# Reading the interface between a minibinder and RimM

The starting design is an 89-residue minibinder that lays its N-terminal strand along the target and rests two helices against the target's C-terminal region. The target is ribosome maturation factor RimM from Acidobacteriota, possibly a single domain of it. All structures here are models, and every judgment about binding comes from calculation rather than experiment.

Target: MHSGPGNPDDWVTVAQVIRPWGNRGEVAAISLTSLANRFDTLREVYLFGENGPLGEEQPRHIESVWENRGRLIFKFLGIDTITDAEQLRGAEMKIPLAERPELPAGEYYHSDLAGCEVIDRNGSRIGRVRNWLDEGGSGVLSVEPAGNGEDVLIPFATSICIEIDVKARRIVVDLPEGLLEINRR

Starting binder: MERRVRLDAQPSAEALFNVFAANLGPEFAAFVREHREEIFSPAFAAVDVDDPQEVFRFMERVREEFRRSGRDPDDDRLWRPYRDRLRRN

Predicted structure:
Amino acid sequence: MHSGPGNPDDWVTVAQVIRPWGNRGEVAAISLTSLANRFDTLREVYLFGENGPLGEEQPRHIESVWENRGRLIFKFLGIDTITDAEQLRGAEMKIPLAERPELPAGEYYHSDLAGCEVIDRNGSRIGRVRNWLDEGGSGVLSVEPAGNGEDVLIPFATSICIEIDVKARRIVVDLPEGLLEINRR
Amino acid sequence: MERRVRLDAQPSAEALFNVFAANLGPEFAAFVREHREEIFSPAFAAVDVDDPQEVFRFMERVREEFRRSGRDPDDDRLWRPYRDRLRRN
Repeated sequence: MHSGPGNPDDWVTVAQVIRPWGNRGEVAAISLTSLANRFDTLREVYLFGENGPLGEEQPRHIESVWENRGRLIFKFLGIDTITDAEQLRGAEMKIPLAERPELPAGEYYHSDLAGCEVIDRNGSRIGRVRNWLDEGGSGVLSVEPAGNGEDVLIPFATSICIEIDVKARRIVVDLPEGLLEINRR
Repeated sequence: MERRVRLDAQPSAEALFNVFAANLGPEFAAFVREHREEIFSPAFAAVDVDDPQEVFRFMERVREEFRRSGRDPDDDRLWRPYRDRLRRN
């Protein structure tokens, strides 16, 4: 789900409005963030519709947010009626990428891993991270190889990913014996 | 989507096994998925998760059973001898 016009790399989506809630301007939304308590201190967001930012009053101020039966209920300043709230149906709630919370050591944003170059400990390029996958409760990088072929899967663990530098877009791996030889068939 | 992921100290034995299997190819990966409960049995739980090469060697034994048995992941007769050998370890 991409926002409309504009550079999608400048924004991260934290929630999406599903429908109006009640008759006083509130909306029901689903969370699109895995961070706990993400909305406790969030006071402003940008609202995007199909065709880009919704309205000129951006960012929008959050007057209240609370959880009802697995949904988030937002009230925004100036959105006071069900007719106002209907204009927000389907809107994506975004923040600037630079305003993401800092993560504890050993945690990474999924989006920061995508596109990292993966090299082995000898300096040989393995490929580029396409995705992170959950395999049996453990994380795995899916890595697009330099040539033809299926993605190489690499466990996302310190015993294997011995250096991770998302700012440099580089991950150094120390692969178990035989992993790459299996892929070369 | 704003999603965080965690870097573990060591992959789980199942995750590491599934990585090796997927890197062998989609047919073997499908076989592993179809026989997941037999592969990740108590015998597999005894594999030393702190040694990725033990997991790789375990995967190689499953791979040899798959190759020897052909390409029919639904044929329980092909899987049963492998499961019995895993129990003996």

The binder's strand pairs with the backbone of target Y108 and H110, and the following loop runs past target T158 and S159. Each mutant is compared with the parent sequence, the best design up to that point.

## The helices and the N-terminal segment

F20A+L24K changes two hydrophobic residues in the binder's first helix: F20 lies against target P176 and L179, and L24 against I182. The pair is predicted to improve binding and becomes the parent sequence. A20 only grazes target L179, which binder V19 now contacts, while K24 forms a salt bridge with target E181. Charge pairing may help, but neither replacement is tested alone.

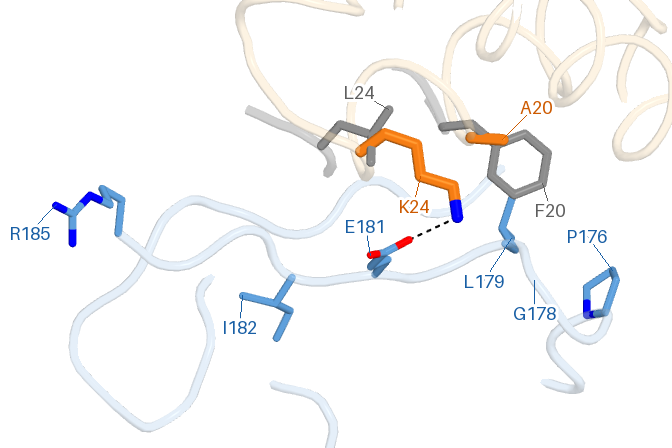
F20A+L24K near target P176, L179, E181 and I182, with old side chains gray, new ones orange and target residues blue. The close-ups each come from a single predicted structure, whose polar contacts are dashed; the text follows the consensus of the predictions, so the two can differ.

In R6Y+S12L, binder R6 starts out in a salt bridge with target E107, and the backbone of S12 hydrogen-bonds to target S138. The calculation strongly disfavors this mutant. It yields no reliable placement of the binder, so lost charge pairing and added bulk remain only possible explanations.

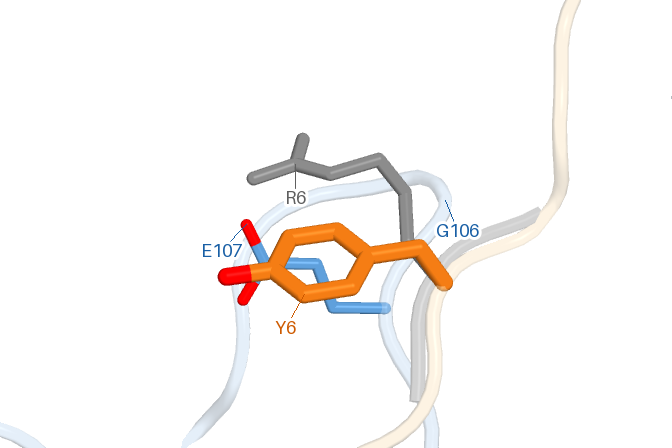
R6Y beside target G106 and E107.

E2Q+F56R alters both ends of the interface. Binder E2 nestles among target V12, V14, L35 and Y109, hydrogen-bonds to T33 and pairs with R38, while binder F56 covers target P176 through L179. The predicted effect is strongly negative. Again the binding mode is uncertain, and the loss of an acid cannot be separated from the loss of an aromatic ring.

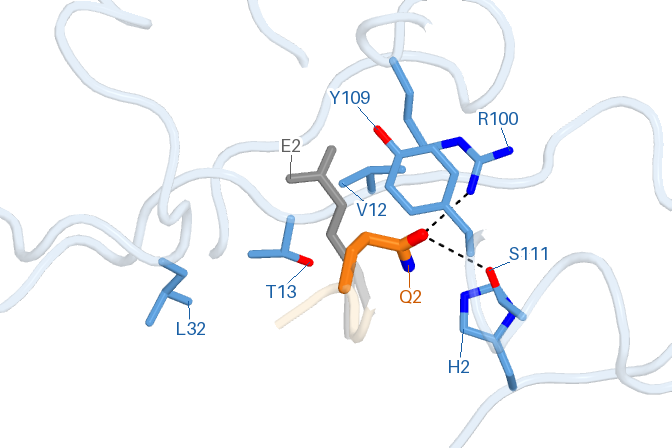
E2Q with target V12, T13, L32, R100 and Y109.

L7P acts just past the strand, where binder L7 makes a backbone hydrogen bond with target G106 and touches Y108, F156, A157, T158 and I164. This replacement is favored by the calculation and is carried forward. Proline gives up G106 and I164 but holds the other contacts, and binder R3 gains a salt bridge with target D134. The ring may fix the backbone in a shape that suits this surface.

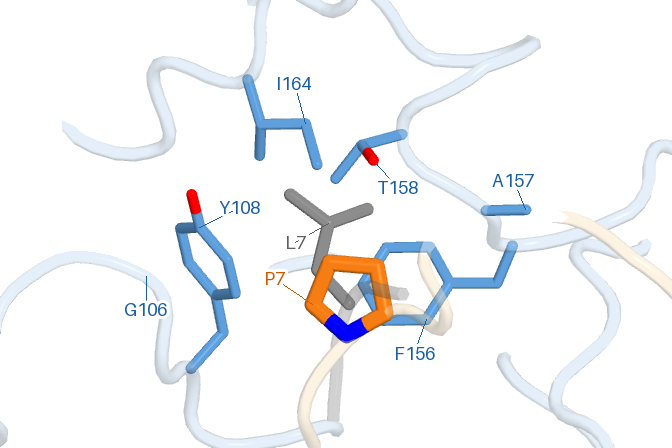
L7P among target G106, Y108, F156, A157, T158 and I164.

E2L+F56Y returns to the binder's acid at target R38 and its ring over P176 through L179. The mutant is predicted to impair binding greatly. L2 keeps some packing but loses the salt bridge and the hydrogen bonds to target T33, and Y56 finds no lasting contact. Either loss could be responsible.

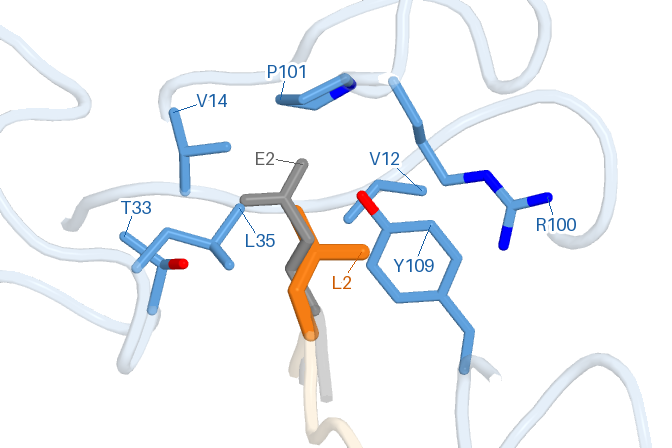
E2L near target V12, T33, L35, R100 and Y109.

A15V+P42E combines binder A15, which only brushes target S138, with P42, which makes no persistent target contact. The predicted effect is positive, and both replacements join the parent sequence. V15 reaches target P155, while E42 stays off the interface. Extra nonpolar packing is a plausible cause, although an indirect contribution from E42 is possible.

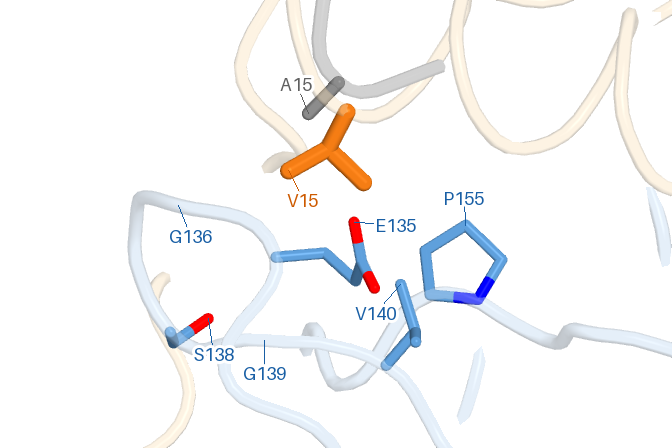
A15V near target S138, V140 and P155.

F56G removes the binder ring lying on target P176, G178 and L179. It is strongly disfavored by the calculation. Glycine maintains no target contact, and this single replacement shows that F56 matters in its own right. Lost nonpolar burial probably contributes, as may glycine's tendency to destabilize helices.

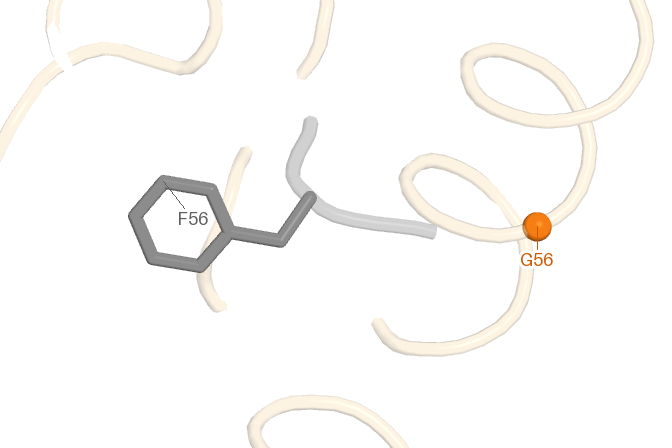
F56G, with the old binder overlaid on the new pose and no target residue close enough to draw.

## The ends of the strand and the third helix

E2R+D8N reverses the binder charge facing target R38 and neutralizes D8, which touches target S138 and shares a backbone hydrogen bond with T158. The calculation disfavors the pair. N8 preserves the aspartate's contacts, whereas R2 leaves its site and keeps just a backbone hydrogen bond to target H110. Position 2 is the likelier cause, since arginine cannot supply the acid that R38 pairs with.

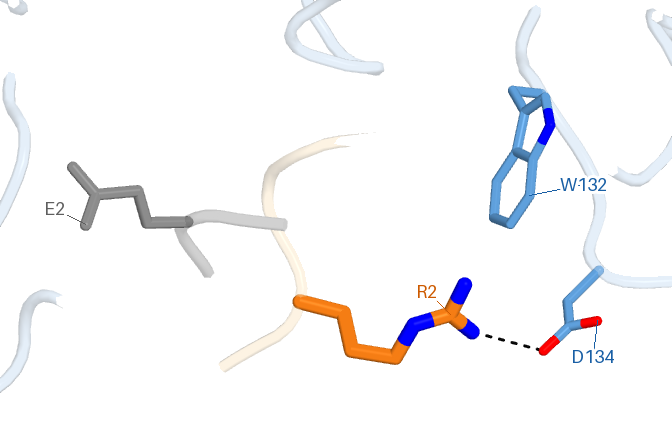
E2R near target W132 and D134, with the old binder overlaid on the new pose.

R63H replaces a binder arginine that now forms a salt bridge with target E181. Predicted binding is essentially unchanged, and the parent sequence stays. H63 has no stable target contact, suggesting that this ion pair contributes little.

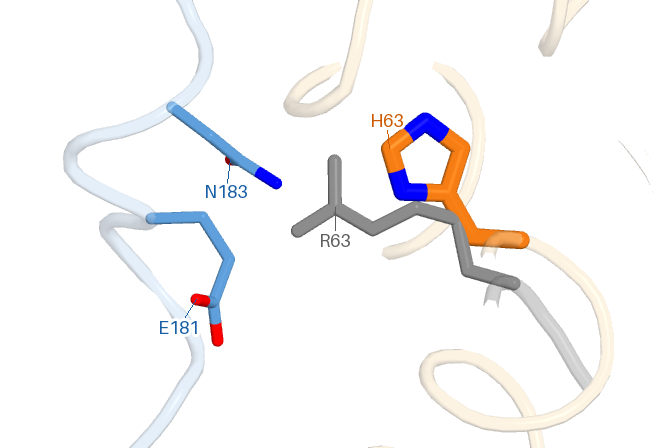
R63H near target E181 and N183.

D8P+F56G changes the binder aspartate beside target S138 and T158, together with the ring on P176, G178 and L179. The predicted effect is large and negative. P8 trades target S138 for A157 and retains the backbone bond to T158, while G56 again loses contact. F56G alone could account for the result, so little can be concluded about proline here.

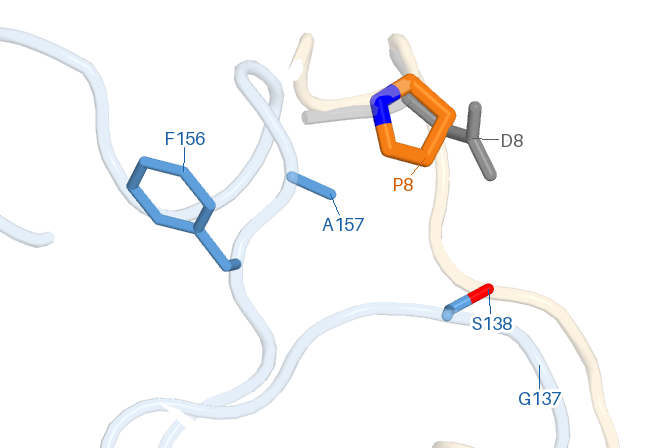
D8P beside target G137, S138, F156 and A157.

## The strand's side chains and the polar contacts beyond it

In R3V+N23M, binder R3 starts against target H110 and W132, salt-bridged to D134. Binder N23 hydrogen-bonds to the backbone of target L153 and L179. This mutant is predicted to impair binding severely. V3 retains only its contacts with H110, and M23 touches target V152, L153 and N183 without the hydrogen bonds. Methionine lacks the amide that bridges the two stretches of target backbone, a possible cause, though the effects are mixed here.

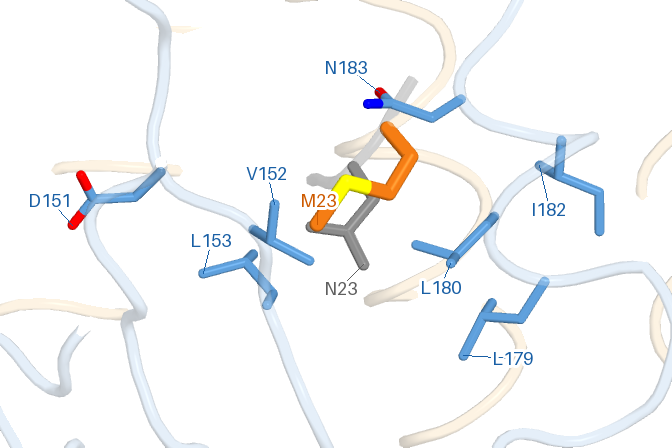
N23M among target V152, L153, L179 and N183.

D72G changes a binder loop residue with no regular target contact. The calculation is indifferent to it, and it is not retained. G72 also stays clear of the target, consistent with a position outside the interface.

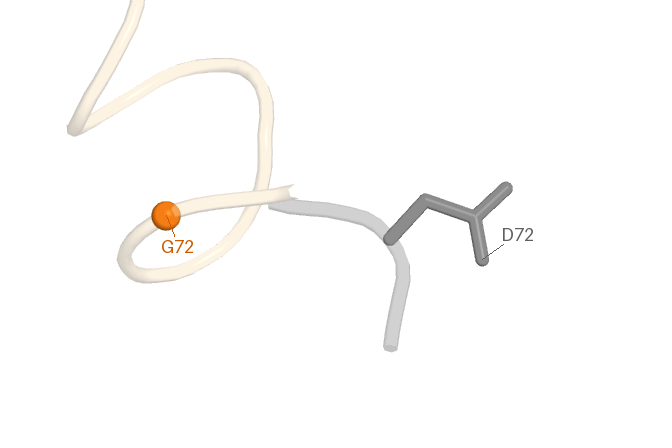
D72G, with the old binder overlaid on the new pose and no target residue within drawing range.

D75L+R80A removes two more binder loop charges, neither of which engages the target consistently. The predicted effect is neutral, leaving the parent sequence in place. The new side chains make no lasting contact either, which probably explains the tolerance.

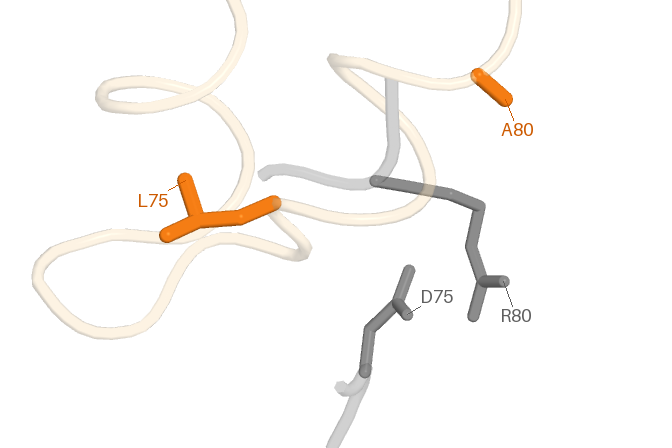
D75L+R80A, with the old binder overlaid on the new pose and no target residue near enough to show.

V5Y+P7Q changes binder V5, which fits against target Y108, H110, W132 and F156, and P7, which lies on Y108 and F156 through T158. The calculation disfavors this mutant. Y5 hydrogen-bonds to target H110, and Q7 to the backbone of G106, A157 and C161. However, both stop packing against Y108, and Y5 also loses F156. The added hydrogen bonds apparently fail to repay the lost fit on this aromatic surface.

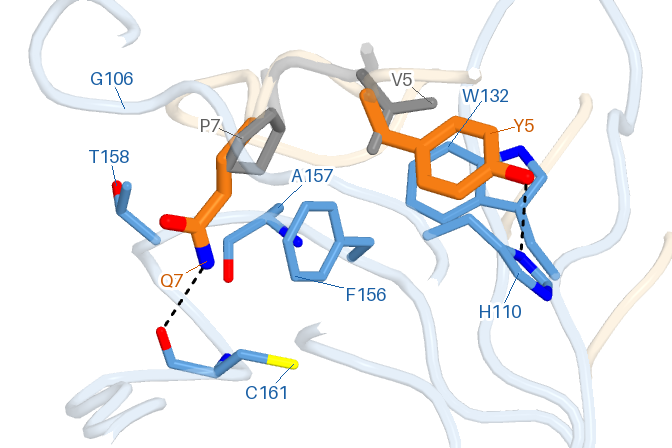
V5Y+P7Q among target G106, H110, W132, F156, A157, T158 and C161.

R3V+A9M revisits the binder arginine at target H110, W132 and D134, along with A9, whose backbone hydrogen-bonds to target S159. Predicted binding hardly moves, so the parent sequence stands. M9 keeps those bonds, and V3 again holds H110 while losing W132 and D134. The arginine's reach thus seems dispensable, which points to N23M as the main cost in R3V+N23M.

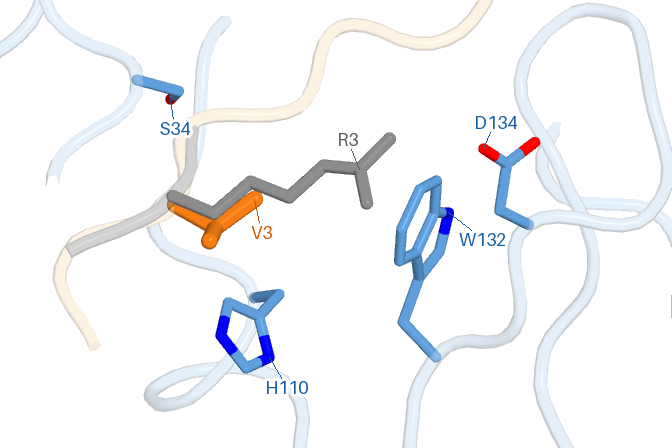
R3V near target S34, H110, W132 and D134.

R3G+P52R removes that same arginine side chain and replaces binder P52, which rests on target P176. It is predicted to impair binding. G3 keeps only the backbone pairing with target H110, while R52 still touches P176 and adds a hydrogen bond to S159. Unlike valine, glycine cannot pack against H110 and may loosen the strand, but P52R could also contribute.

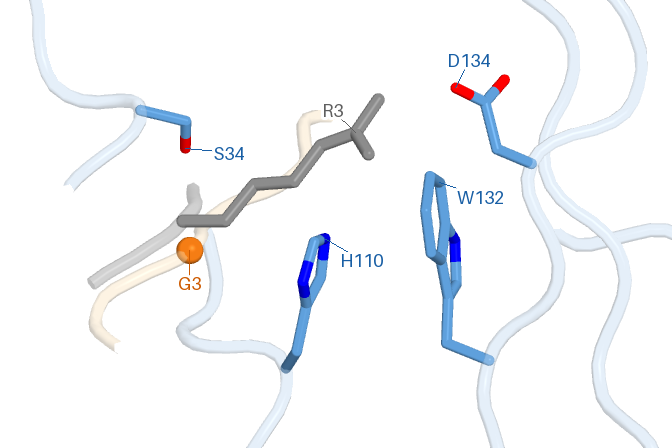
R3G near target S34, H110, W132 and D134.

## The interface as a whole

The best design carries L7P+A15V+F20A+L24K+P42E. The calculation strongly favors it over the starting design and models its interface with confidence.

Final binder: MERRVRPDAQPSAEVLFNVAAANKGPEFAAFVREHREEIFSEAFAAVDVDDPQEVFRFMERVREEFRRSGRDPDDDRLWRPYRDRLRRN

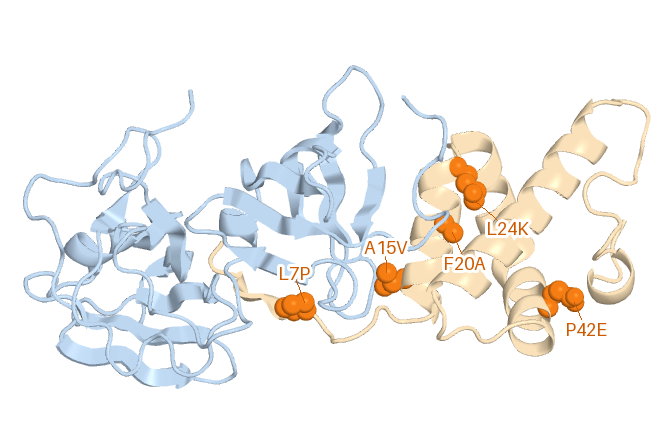
The final complex, with the target pale blue, the binder pale orange and side chains that differ from the start as orange spheres.

The predictions favor a binder whose strand pairs with target Y108 and H110, with compact nonpolar residues, V5 and P7, against target Y108 and F156. Binder position 3 accepts arginine or valine, both able to touch H110. An acid at position 2 appears to suit target R38 and T33, although that position never changes alone.

On the helices, the predictions favor phenylalanine at binder position 56 over target P176 and L179, probably valine at 15 against P155, and probably asparagine at 23 to bridge the backbone of L153 and L179. A20 and K24 are favored as a pair, though the lysine's salt bridge does not persist in the final model. Binder positions 63, 72, 75 and 80 tolerate the replacements tried.

The changes to avoid, on these predictions, are removing the binder's F56 ring, giving up the polar contacts of E2 or N23, combining R6Y with S12L or R3G with P52R, and trading snug packing at positions 5 and 7 for larger polar side chains.